Engineer: A tryptophan sits beside a tyrosine on one helix of our target, a nucleotidyltransferase domain-containing protein from Thermoprotei, and a 66-residue minibinder lies against them.

The target sequence is MAREGFIDFLYHKYLARKRCLESIMTHIGKIKEICVSADSTCRTMLFGSYVRGKMRPDSDIDVLLVTELARDPWMRAKLYKKIFEDPGFEYIFQVHIVTPEEYEKWYKKFIDVYVEV

The starting binder is QKFNLSREEFRSIIFAQNYSFIKMLLKEDPEGGEELLKKFMEIMEAIEEGASQEEVQRMMEDAFNN

The two are predicted to dock like this:
Amino acid sequence: MAREGFIDFLYHKYLARKRCLESIMTHIGKIKEICVSADSTCRTMLFGSYVRGKMRPDSDIDVLLVTELARDPWMRAKLYKKIFEDPGFEYIFQVHIVTPEEYEKWYKKFIDVYVEV
Amino acid sequence: QKFNLSREEFRSIIFAQNYSFIKMLLKEDPEGGEELLKKFMEIMEAIEEGASQEEVQRMMEDAFNN
């Protein structure tokens, strides 16, 4: 990547991230809708620095989707692909797609504060 | 509803998802995170070598349910 192209890439990444943050709750609602449309029992939770009010300018927003569909790794990947079809989401969101069992075993102990969406 | 997903897209997404989780685990439980990272690299190699969807599912269940 040429020097000017790299600076231009960073600037466009910054702009995409800024626009996404300005409408964050709308975008979180879109993520929930995608999951709930595939599994009506899907739970959508926010956690991490965003929820704790400690978000830095370069922090990702952590979103957890708990769904039985994640038991099939191909379905897990398909949901991920659908979510990240929206431009700019990849610069903002860290999306975790897990089964209820994986949530209970692994994530629940790392998530002390969360917001259910 | 089903979505089309190429094998290359599957590989990239599984890497991104699991790597994100393992990074978080390494901060909170370094020994557990290192063990899981090793199993994750085995899963990624199996996917690269053409492992079936069923085999990948079994490997993931084994890795994350231990």

Analyst: That tryptophan is W106. Residue numbers above 66 are the target's, and the rest are the binder's unless I say otherwise. Every structure and binding change here is a model's prediction, not a measurement.

Engineer: With the starting design as parent, what does F to E at position 21 do?

Analyst: Computed binding goes down. F21, on helix 1, rests against W106 and Y107, and with glutamate the model cannot place the binder reliably. A charge is probably a poor partner for those rings.

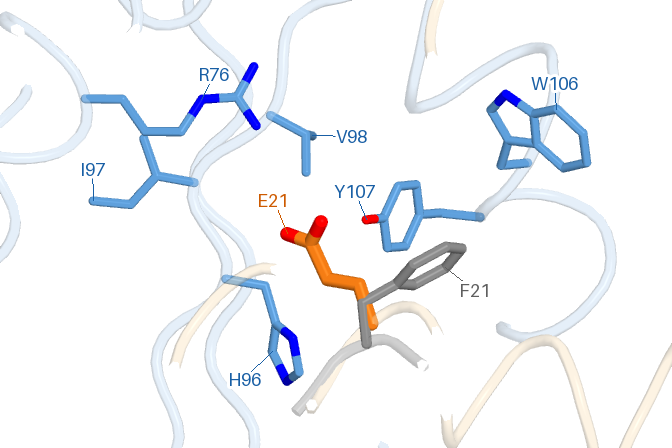
F to E at position 21 near W106 and Y107, with the old side chain gray, the new one orange and target residues blue. These views use one predicted model apiece and draw its polar contacts as dashes; the text counts only contacts that most of the models share.

Engineer: What about Q to G at position 17 with Q to E at position 53?

Analyst: Predicted affinity is lower. Q17 touches Y80 and I97 and hydrogen-bonds to the V95 backbone, all of which glycine gives up. Position 53, on helix 3, stays against W74. Losing Q17 is a plausible cause, but the swaps aren't separated.

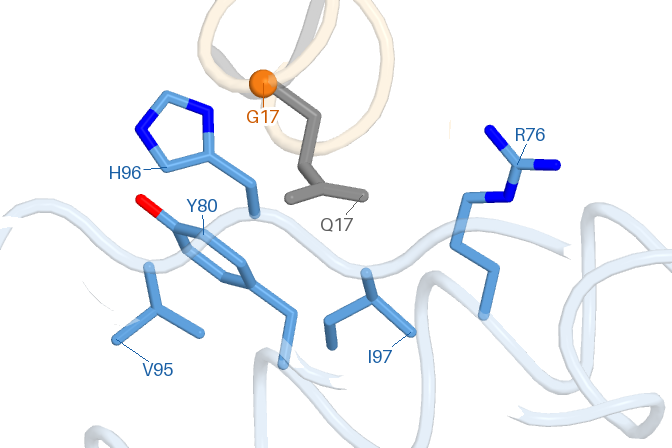
Q to G at position 17, with Y80, V95 and I97.

Engineer: And F to E at position 3 with Q to K at position 53?

Analyst: The pair is predicted to be tolerated. Loop residue 3 leaves K78 and K82, K53 still meets W74, and Q17 loses its bond to V95. With no gain, the parent stays.

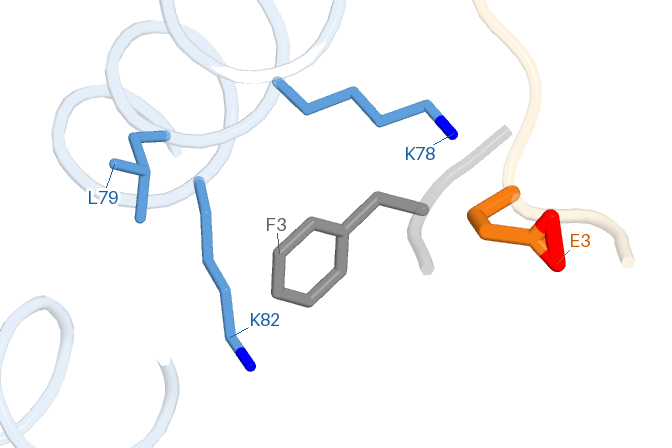
F to E at position 3, with K78 and K82.

Engineer: How does L to E at position 5 fare with F to M at position 21?

Analyst: That mutant is predicted to be damaging. L5, in the opening loop, covers W74, A77 and K78, whereas glutamate reaches only K81. M21 keeps Y107 but loses W106. Both swaps shrink nonpolar contact, so either could be responsible.

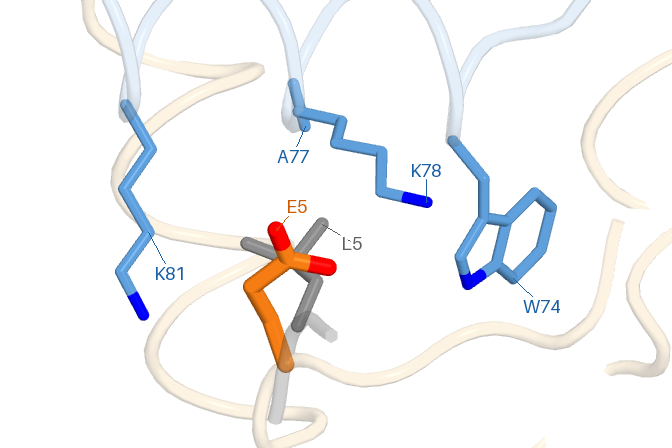
L to E at position 5, with W74, A77, K78 and K81.

Engineer: What happens with Q to R at position 53?

Analyst: Computed binding goes up, and this becomes the parent. Arginine keeps the W74 contact and adds a salt bridge to D72, while F21 picks up F110 and Q57 picks up R71. The earlier lysine made no such bridge, so arginine's reach and shape may matter along with its charge.

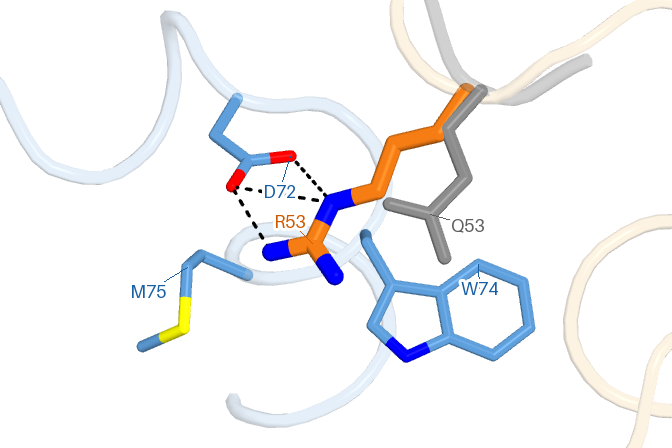
Q to R at position 53, with D72 and W74.

Engineer: On that parent, M to K at position 24?

Analyst: Predicted affinity drops. M24, on helix 1, nestles among H96, Y107 and F110, while lysine only grazes H96. This aromatic patch seems to prefer an uncharged chain.

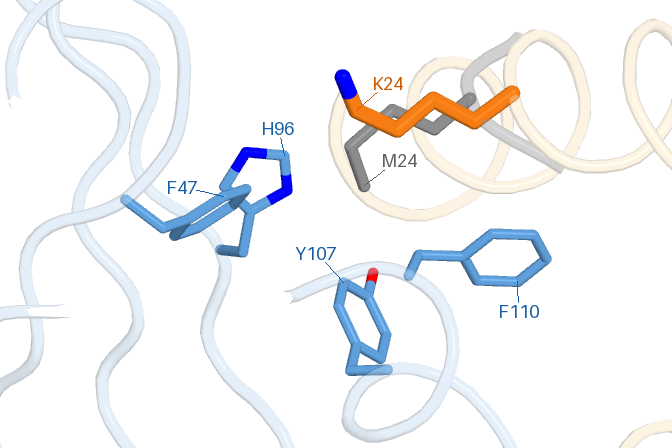
M to K at position 24, with H96, Y107 and F110.

Engineer: Does K to D at position 2 change anything?

Analyst: Computed binding holds level, and the parent stays. Neither residue has a lasting target contact from this loop, which may be why reversing the charge matters so little.

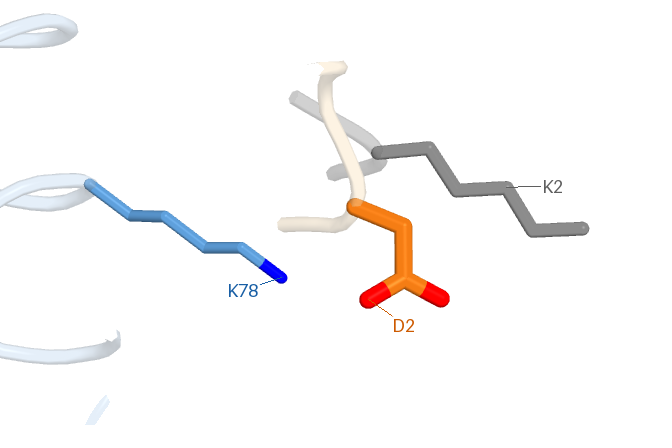
K to D at position 2, with K78.

Engineer: And Q to N at position 1?

Analyst: It is predicted to be tolerated, but isn't kept. Neither amide engages the target. Elsewhere, L5 gains K81 and Q57 loses R71.

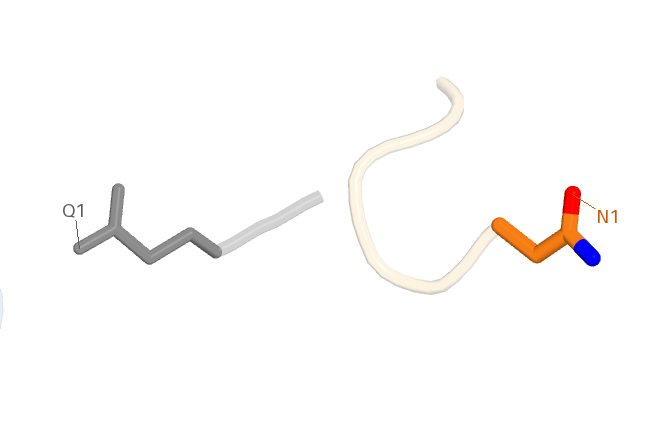
Q to N at position 1, with the old binder overlaid on the new pose and no target residue close enough to draw.

Engineer: What of I to L at position 13 with Q to D at position 57?

Analyst: Predicted affinity is far lower. In the parent, I13 on helix 1 fits against A77, Y80 and K81, and Q57 on helix 3 against R71 and P73. The mutant has no dependable pose. Leucine's different branching or aspartate's charge near D72 could be at fault, but I can't tell which.

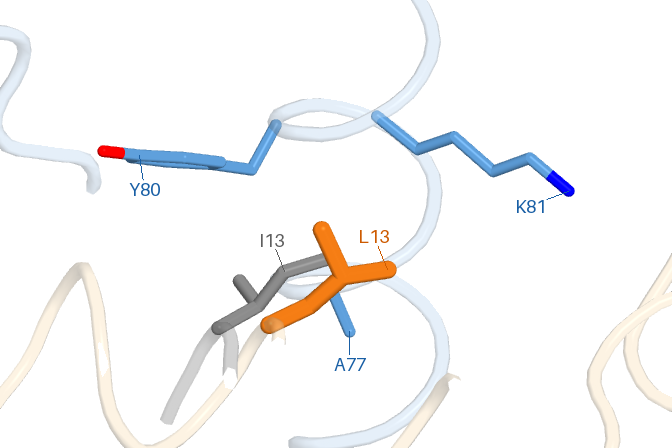
I to L at position 13, with A77, Y80 and K81.

Engineer: Then Q to M at position 57?

Analyst: Computed binding goes down. Methionine keeps P73 but trades R71 for D72. Glutamine's polar tip may suit this charged edge better.

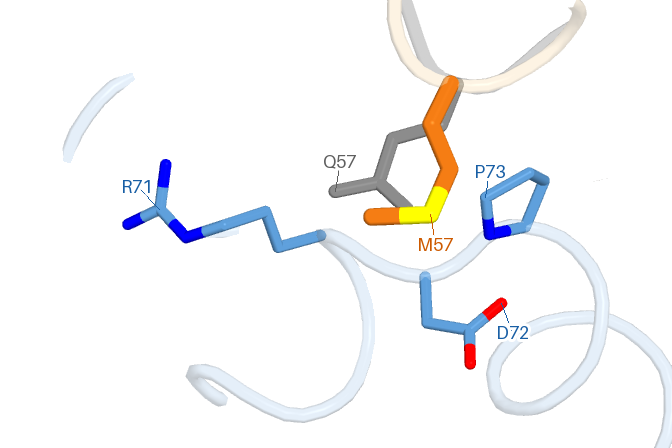
Q to M at position 57, with R71, D72 and P73.

Engineer: Suppose I to V at position 14 accompanies Q to M at position 57?

Analyst: Together they are predicted to be damaging. M57 shifts as before, and the shorter valine loses the contact I14 makes with P73. Since M57 alone already lowers predicted affinity, valine's share is unclear.

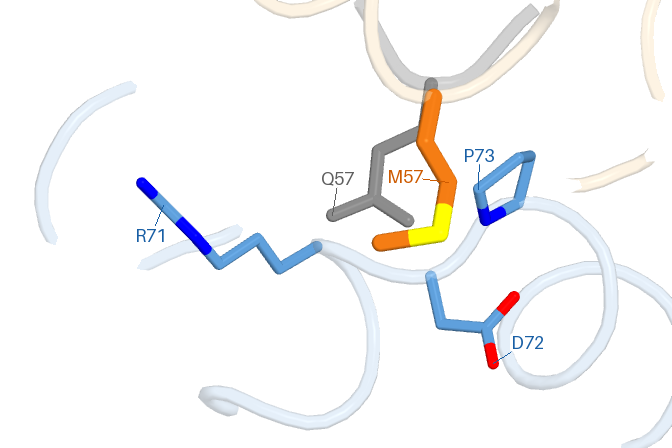
Q to M at position 57 in the double mutant, with R71, D72 and P73.

Engineer: What does F to Y at position 21 give?

Analyst: Computed binding goes down sharply. Tyrosine keeps W106 and Y107 but loses F110. Q17 gains R76 but loses its V95 bond, and E9 stops packing against K81. Perhaps the hydroxyl finds no room and displaces helix 1.

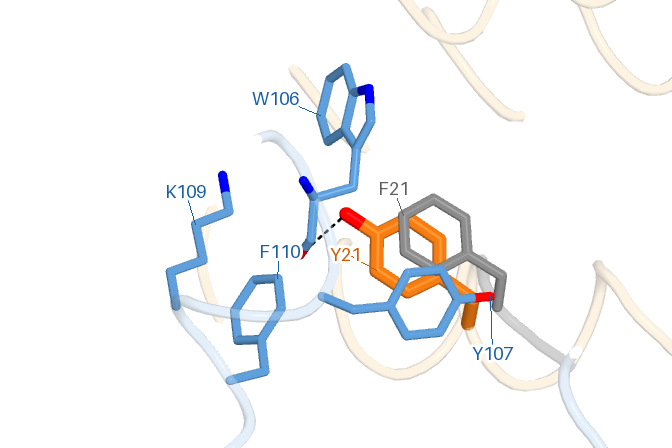
F to Y at position 21, with W106, Y107 and F110.

Engineer: How about F to E at position 3 with S to M at position 20?

Analyst: This pair is predicted to be advantageous, and both swaps enter the parent. On helix 1, serine's hydrogen bond to Q94 gives way to methionine lying across Q94 and H96. E3 again leaves K78 and K82, and L5 gains K81. Broader coverage of the target's strand is a plausible reason, though neither swap appears alone.

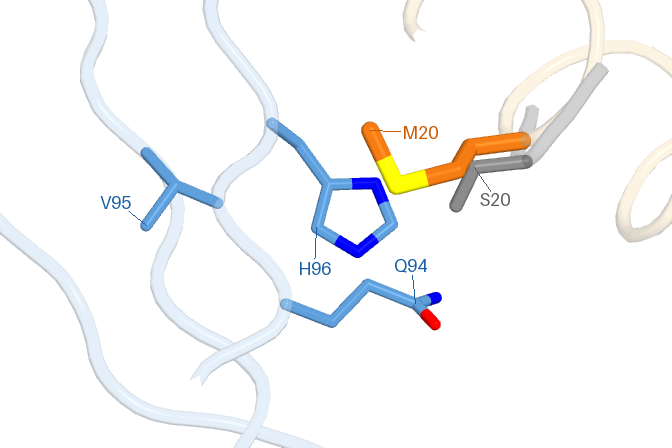
S to M at position 20, with Q94 and H96.

Engineer: In this background, F to Y at position 21?

Analyst: Predicted affinity is again much lower. The ring loses F110 as before, and this time V56 leaves P73 and Q57 leaves R71. The repeat suggests that this spot accommodates a hydroxyl poorly.

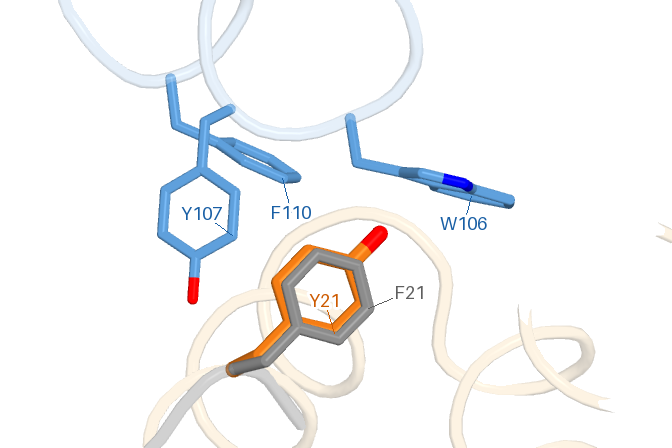
F to Y at position 21, with W106, Y107 and F110.

Engineer: And M to K at position 24 here?

Analyst: Computed binding falls. Lysine forms a salt bridge with the target's D62 but gives up methionine's contacts with the target's F47, Y107 and F110. One ion pair apparently cannot repay the loss of three aromatic neighbours.

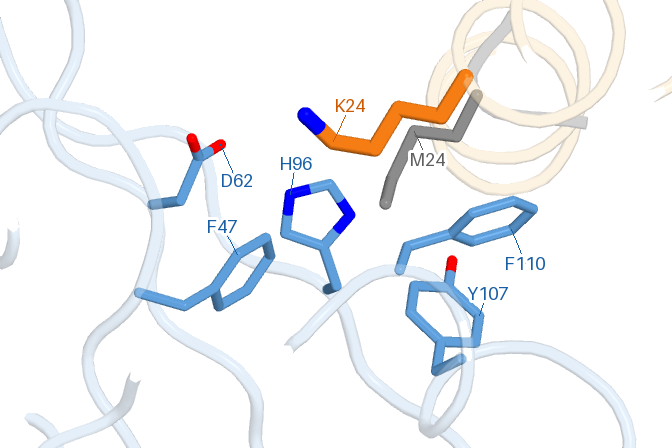
M to K at position 24, with the target's F47, D62, Y107 and F110.

Engineer: What about M to E at position 20?

Analyst: The swap is predicted to be damaging. Glutamate retains Q94 but loses H96. Like serine, it touches only one of the two, which supports the idea that spanning both helps.

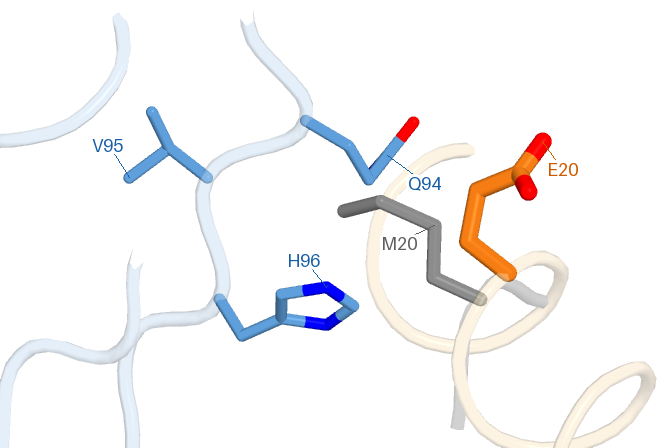
M to E at position 20, with Q94 and H96.

Engineer: And F to L at position 21 with N to Q at position 66?

Analyst: Predicted affinity is lower. Leucine holds W106 and Y107 but misses F110. At the chain's end, a glancing touch on K105 becomes a backbone hydrogen bond. The smaller residue at 21 is my suspect, although this mutant doesn't isolate it.

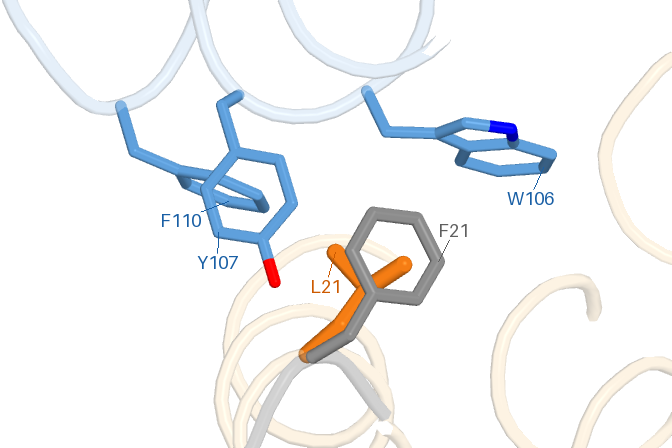
F to L at position 21, with W106, Y107 and F110.

Engineer: What does L to M at position 36 do?

Analyst: Computed binding goes up, making this the parent. L36, on helix 2, has no stable target contact, whereas methionine reaches W106. Its longer, flexible chain probably helps enclose a ring already flanked by F21 and L25.

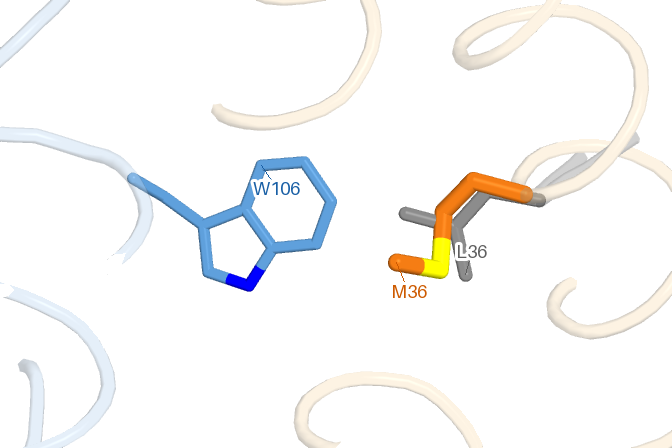
L to M at position 36, with W106.

Engineer: And E to L at position 28?

Analyst: Predicted affinity is about unchanged, so E28 stays. Leucine on helix 1 keeps F110 and adds K109. The contacts don't explain why that brings no benefit.

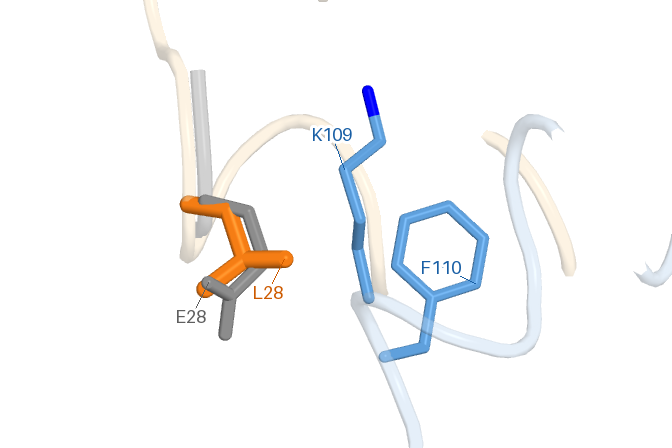
E to L at position 28, with K109 and F110.

Engineer: Which design comes out best overall?

Analyst: The one carrying E3, M20, M36 and R53. Its predicted affinity is far higher than the start's, and its interface is modelled with confidence.

Its sequence is QKENLSREEFRSIIFAQNYMFIKMLLKEDPEGGEEMLKKFMEIMEAIEEGASREEVQRMMEDAFNN

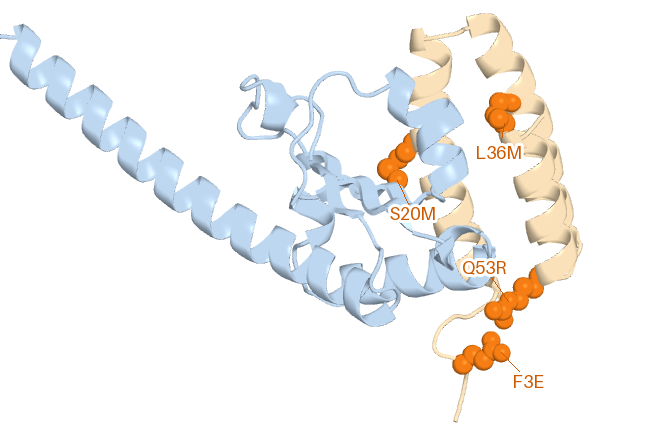
The final complex, with the target pale blue, the binder pale orange and the side chains that differ from the start as orange spheres.

Engineer: So what does this target want from a binder?

Analyst: The predictions favor nonpolar cover for W106, Y107 and F110: phenylalanine at 21 and methionine at 24 and 36, alongside L25. They also favor methionine at 20 across Q94 and H96, arginine at 53 pairing with D72, and glutamine at 57 beside R71.

L5, I13, I14 and Q17 line the surface from P73 to K81, with Q17 also bonding to the strand backbone. They look worth keeping, though each changes only in a double mutant. Positions 1 to 3 and 28 appear more forgiving.

The things to avoid are glutamate at 20 or 21, lysine at 24, methionine at 57 and especially tyrosine at 21, where one added hydroxyl is predicted to cost a great deal.